Client: The target is a DUF1876 domain-containing protein from Streptomyces: MPHTEEWKVRLYLFEEEDRTKARVVLDTGTKQLTGHGAAHRNPVDPDVPEIGDELAAGRALYDLGRQLVEVADRDLERMNSPENGRRAGPSSDRTVPTPEHMRRG

The starting minibinder is: SREIEIYIVRNKDEPDIDAGVSLIVFLGDTVARFEPSGRVTVTAASGRPSRAARRFLRRFRDDLIALVRGAADYLRRRR

In silico complex, binder last:
């Protein structure tokens, strides 16, 4: 049976007269990130007045996704750019990356 | 204010990160799963998603796929 890990993402919408603000909080248990978004409330169809909510939420979710990649990029740059050599180490291209536990079960 | 439940789920037994990570959204009785491949699976307990759920999914599909891809990228680069 699969060993799973779940990240909780909480999306909050704060509706105002002319706009909706969104805050999305990602909690991995060890790290917490917050994305933000906002949009004007422009009801195109009175039967579905959530268009501003949808835009704000989408922008917050996109902001969170970008933060995840940016954090990973910063961590990778620190590991790969010691600045004391050309390639610092051929660990990813020339050397087979072998996790210590790849062969154990 | 409203709260939308979203979970990012990872199968740690799956060596292909893209295959093991999903984003799950709960919209009332409707559950939607987004995968880094771009696949979206939608299930509603009542048989069909409400009009509001369908509108939400149509409008945010690309953003939610981007989020699950961001999560996959994050996990891949940390491994």
């Amino acid at each position: 049976m699969p060993h799973t890990e779940e990240w909780k993402v909480r999306l909050y919408l704060f509706e105002e007269e002319d706009r909706t603000k969104a805050r999305v909080v990602l909690d991995t248990g060890t790290k917490q990130l917050t994305g933000h978004g906002a949009a004007h409330r422009n009801p195109v169809d009175p039967d579905v007045p959530e268009i501003g909510d949808e835009l704000a939420a989408g922008r917050a979710l996109y902001d969170l996704g970008r933060q995840l990649v940016e954090v990973a990029d910063r961590d990778l740059e620190r590991m790969n750019s010691p600045e004391n050599g050309r390639r610092a180490g051929p660990s990813s291209d020339r050397t087979v990356p072998t996790p210590e536990h790849m062969r154990r079960g | 204010s409203r709260e939308i439940e979203i979970y990012i789920v990872r199968n740690k037994d799956e060596p292909d990160i893209d295959a093991g990570v999903s984003l799950i959204v709960f919209l009332g009785d409707t559950v939607a799963r987004f995968e880094p491949s771009g696949r979206v699976t939608v299930t509603a307990a009542s048989g069909r998603p409400s009009r509001a759920a369908r509108r939400f999914l149509r409008r945010f599909r690309d953003d939610l796929i981007a989020l699950v891809r961001g999560a996959a990228d994050y996990l891949r680069r940390r491994r």

Consultant: Every structure and binding outcome here is computed rather than measured.

Client: What does Glu5Met/Val9His do to the binder?

Consultant: Glu5 grazes target Val9, while binder Val9 rests on target Glu6. Predicted affinity is about the same, so the start remains the working design. Met5 meets target Lys8 and His9 makes only glancing contacts, perhaps an even trade.

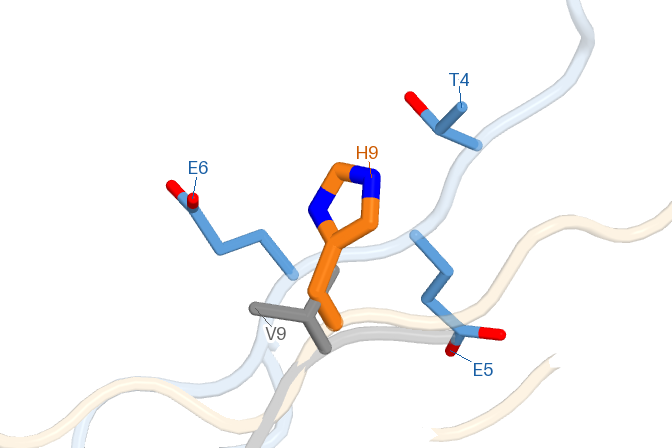
Val9His near target Thr4, Glu5 and Glu6, with the old side chain gray, the new one orange and target residues blue. Only one of the repeated predictions is pictured each time, with dashes for its possible hydrogen bonds; a bond that most other predictions lack is treated as absent in the text.

Client: And Arg2Ile/Tyr74Trp?

Consultant: Arg2 skims the target around Leu13; Tyr74, on the binder's helix, nestles against target Trp7, Leu68, Val71 and Ala72. The variant ranks lower. No reliable bound arrangement emerges, so contacts cannot explain why.

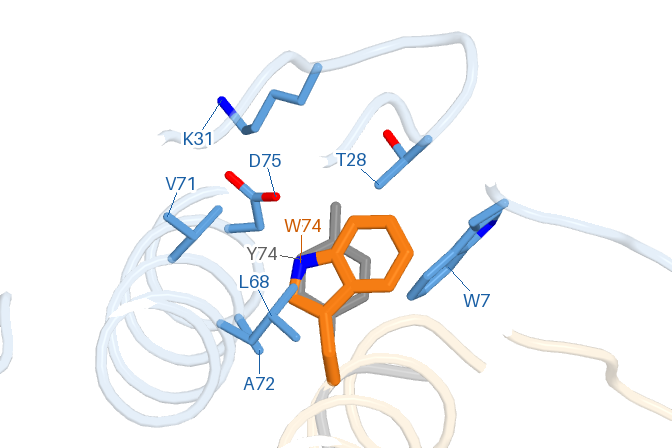
Tyr74Trp beside target Trp7, Leu68, Val71 and Ala72.

Client: What about Lys12Glu?

Consultant: This loop lysine pairs backbones with target His3 and touches target Glu5. The swap is predicted to be harmless. Glu12 brings like charges together, but the backbone hydrogen bond survives and may matter more.

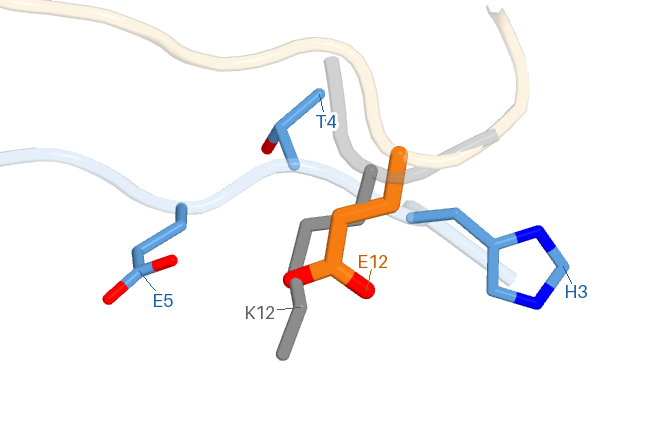
Lys12Glu near target His3 and Glu5.

Client: How does Leu23Val/Gly70Ala fare?

Consultant: Leu23, on the second strand, has no lasting target contact, and Gly70 only brushes the target helix. The ranking hardly moves. Ala70 reaches target Gly65, apparently too small a gain to matter.

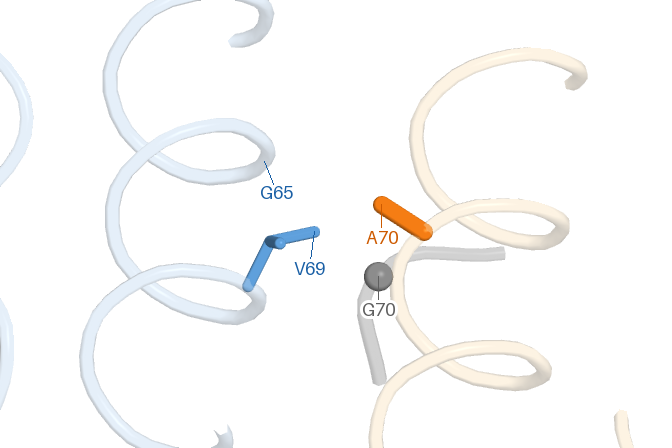
Gly70Ala opposite target Gly65 and Val69.

Client: And Ala52Tyr?

Consultant: Ala52, in the helix, has no regular partner on the target. Predicted affinity stays level. Tyr52 meets target Glu50 while binder Arg59 stops packing against target Glu54, possibly cancelling the gain.

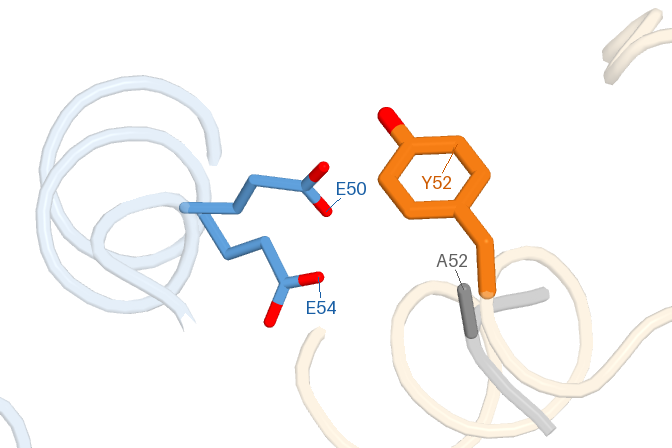
Ala52Tyr near target Glu50 and Glu54.

Client: What happens with Ser1Trp/Ile8Tyr?

Consultant: Ser1 grazes target Leu13 and Phe14. Ile8 pairs backbones with target Trp7 and lies against it and target Val9. Together the swaps are predicted to be harmful. There is no dependable model of the complex; tyrosine may be too bulky here, but neither swap is isolated.

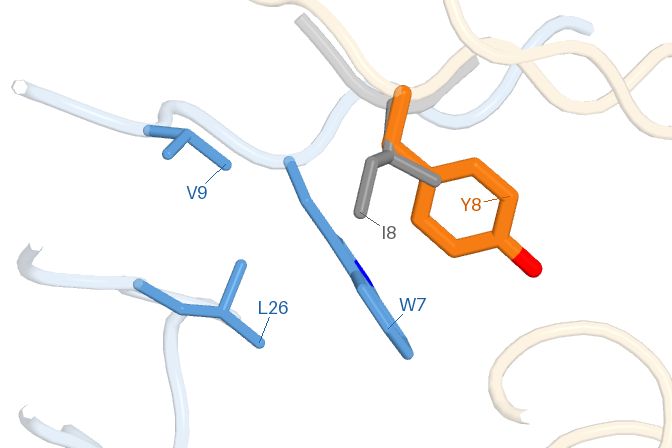
Ile8Tyr with target Trp7, Val9 and Leu26.

Client: What about Phe60Asn?

Consultant: Phe60 leans from the binder's helix onto target Glu54, Ala57 and Gly58. Predicted affinity is much higher, and this becomes the working design. Asn60 hydrogen-bonds to the backbone of target Gly58, and binder Ala71 now touches target Trp7. Glycine leaves the backbone exposed, which probably suits a compact polar group better than a ring.

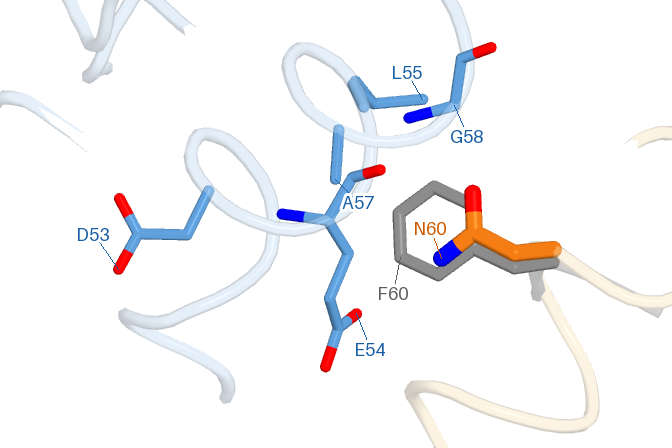
Phe60Asn facing target Glu54, Ala57 and Gly58.

Client: And Asn60His?

Consultant: Asn60 holds that bond to target Gly58. Histidine ranks far lower, so asparagine stays. His60 bonds to the backbone of target Glu54 instead, and binder Ala71 loses target Trp7. Like phenylalanine, its ring may prop the helices apart.

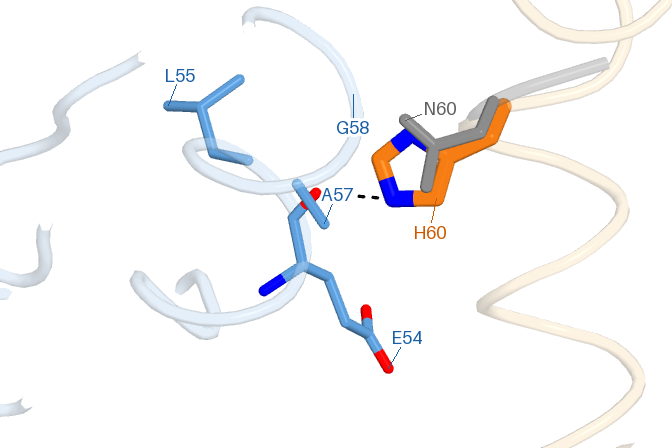
Asn60His facing target Glu54, Ala57 and Gly58.

Client: How about Ser1Trp/Ala52His?

Consultant: Ser1 now rests on target Phe14, and Ala52 skims target Glu54. Predicted affinity is far lower. Trp1 shifts to target Leu13, His52 finds no steady partner, and binder Arg2 and Glu3 lose contacts with target Asp53 and Tyr12, respectively. A bulky terminus may unsettle the strand, though His52 could contribute.

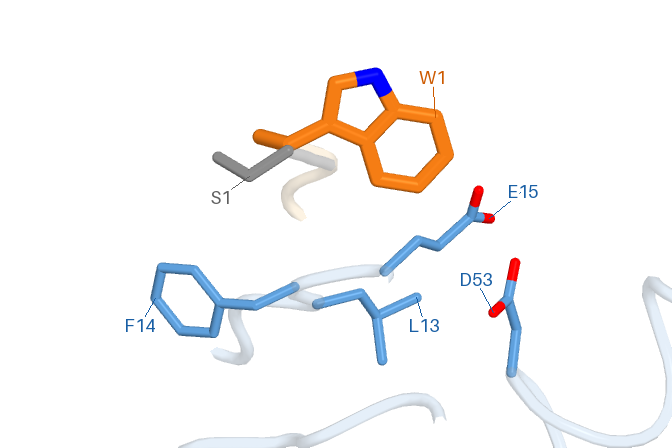
Ser1Trp near target Leu13, Phe14 and Asp53.

Client: What does Glu5Gly/Ile8Gln do?

Consultant: Glu5 lightly contacts target Val9, while Ile8 sits against target Trp7 and Val9. The pair is predicted to be very harmful. No trustworthy placement results. Glycine could loosen the strand, and glutamine puts a polar group against a greasy surface; either might be responsible.

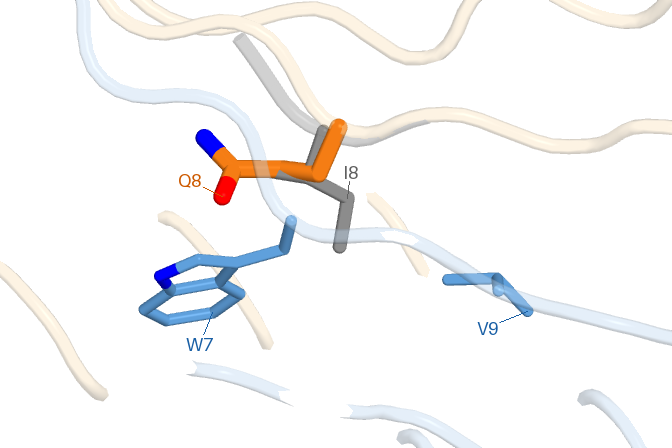
Ile8Gln beside target Trp7 and Val9.

Client: And Ile6Met/Asp62Pro?

Consultant: Ile6 pairs backbones with target Val9 and touches it and target Leu11; Asp62, in the helix, has no stable target contact. This variant ranks higher, and both swaps enter the working design. Met6 keeps those contacts, adds a backbone hydrogen bond to target Arg10 and reaches target Leu61. Its length may fill space between the target's strand and helix, although Pro62 could act indirectly.

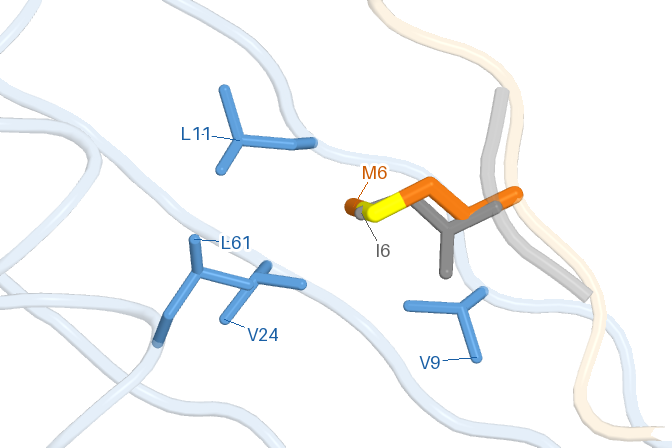
Ile6Met among target Val9, Leu11, Val24 and Leu61.

Client: What about Arg59Ala?

Consultant: Arg59 lies against target Glu54. Predicted affinity is essentially unchanged, and arginine stays. Alanine still touches that glutamate, suggesting the long charged chain is dispensable.

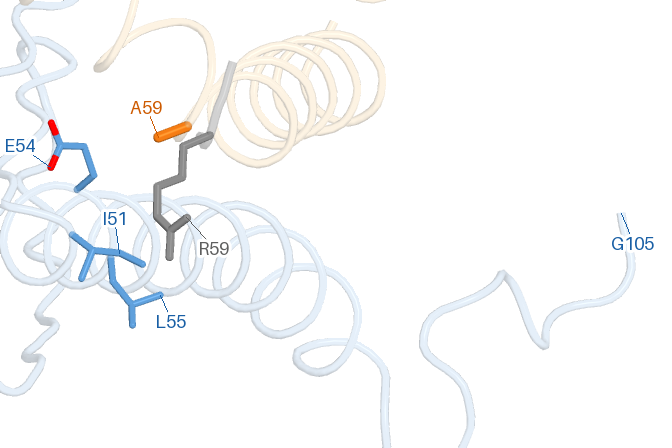
Arg59Ala near target Ile51, Glu54 and Leu55.

Client: And Met6Val?

Consultant: Met6 spans target Val9, Leu11 and Leu61. Valine ranks much lower. It retains only target Val9, and binder Glu5 and Tyr7 lose their hold on target Arg10. Considering isoleucine too, this site seems to prefer reach and flexibility over a short, branched chain.

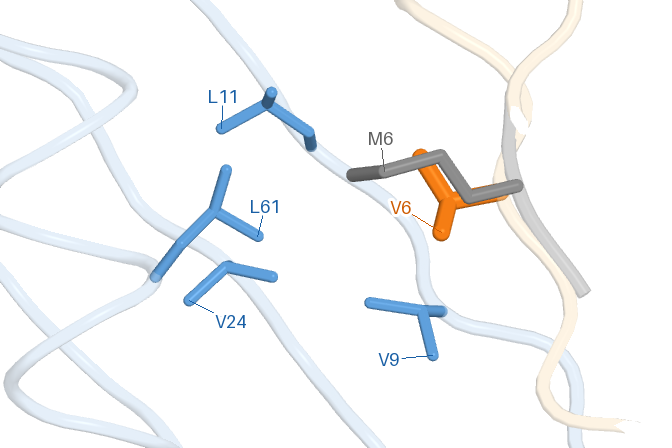
Met6Val among target Val9, Leu11, Val24 and Leu61.

Client: How does Asp63Pro/Arg77Ala fare?

Consultant: Asp63 touches target Gly58; Arg77 rests on target Ala72 and forms a salt bridge with target Asp73. These helix swaps are predicted to be helpful, and the working design takes both. Pro63 adds target Leu61 and Tyr62, Ala77 trades the bridge for target Leu76, and binder Ala66 meets target Tyr62. Compact nonpolar residues may let the helices fit more snugly, but the credit cannot be divided.

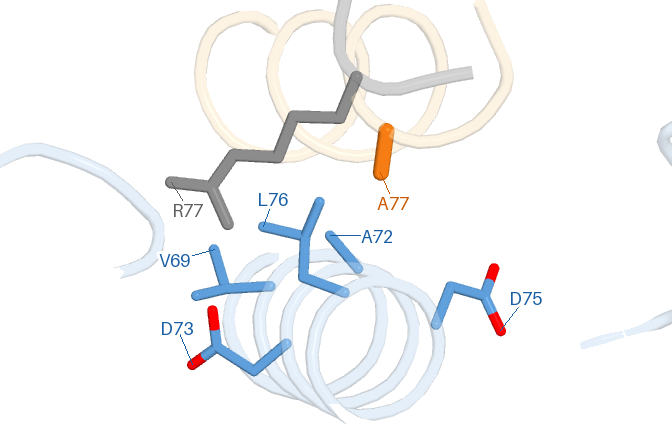
Arg77Ala beside target Ala72, Asp73 and Leu76.

Client: What about Val9Gln/Leu67Val?

Consultant: Binder Val9 brushes target Glu5 and Glu6, and Leu67 contacts target Leu64. The variant ranks about level and is not kept. Gln9 hydrogen-bonds to target Glu6, and Val67 adds target Leu61. The new bond may merely replace one to water.

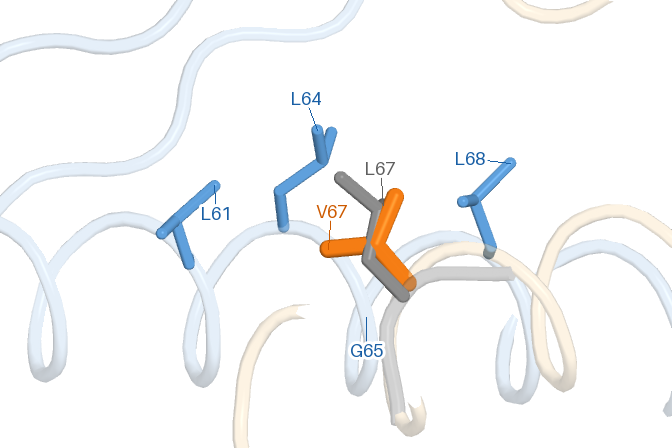
Leu67Val near target Leu61, Leu64 and Leu68.

Client: And Arg2Tyr/Tyr7Glu?

Consultant: Arg2 pairs backbones with target Leu13; Tyr7 lies along target Lys8 and hydrogen-bonds to target Arg10. Predicted affinity is similar, leaving the working design as it is. Tyr2 preserves the pairing, while Glu7 gives up both contacts and sits near the like-charged target Glu6. Backbone pairing plausibly outweighs these side chains.

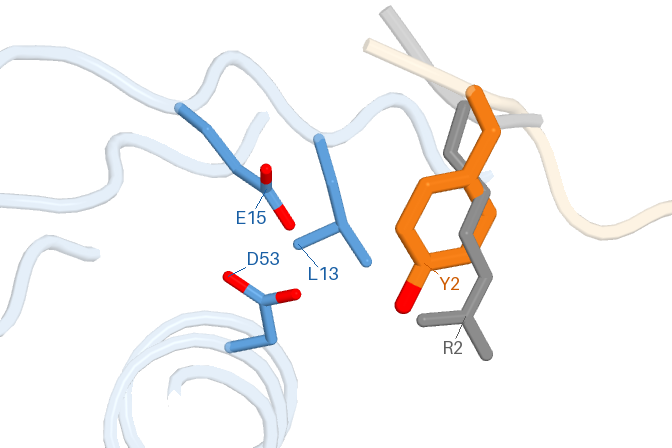
Arg2Tyr near target Leu13, Glu15 and Asp53.

Client: What does Arg55Met/Asp73Arg do?

Consultant: Arg55 forms a salt bridge with target Glu54, and binder Asp73 grazes target Val69 and Ala72. The pair is predicted to be harmless but is not adopted. Met55 lets go of the target, while Arg73 bridges to target Asp73, so one charge pair may offset the other.

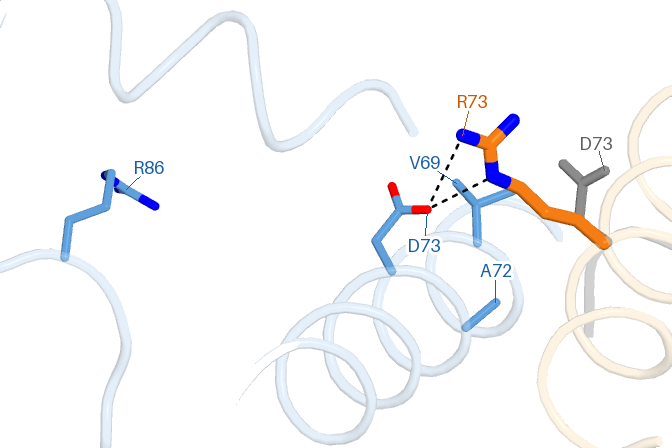
Binder Asp73Arg opposite target Val69, Ala72 and Asp73.

Client: Which design comes out best overall?

Consultant: The one carrying Ile6Met/Phe60Asn/Asp62Pro/Asp63Pro/Arg77Ala, whose predicted affinity is far higher than the start's: SREIEMYIVRNKDEPDIDAGVSLIVFLGDTVARFEPSGRVTVTAASGRPSRAARRFLRRNRPPLIALVRGAADYLRARR

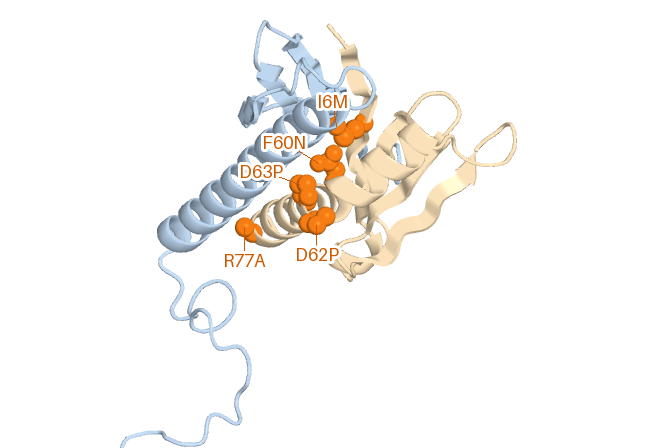
The final complex, with the target pale blue, the binder pale orange and side chains that differ from the start as orange spheres.

Client: So what does this target want from a binder?

Consultant: The predictions favor a strand that pairs backbones with the target from His3 to Leu13, alongside a helix lying against the target's helix. The clearest preferences are a long, flexible hydrophobic chain at binder position 6, reaching target Leu61, and a small hydrogen-bonding one at 60, facing target Gly58. Compact nonpolar residues at binder positions 63 and 77 are favored as a pair.

They also favor keeping binder Ile8 and Tyr74 against target Trp7, and Ser1 small, though that evidence comes from double swaps. Binder positions 12 and 59 tolerate changes of charge. Avoid rings at 60 and short, branched chains at 6, and be wary of bulky or polar replacements at 8.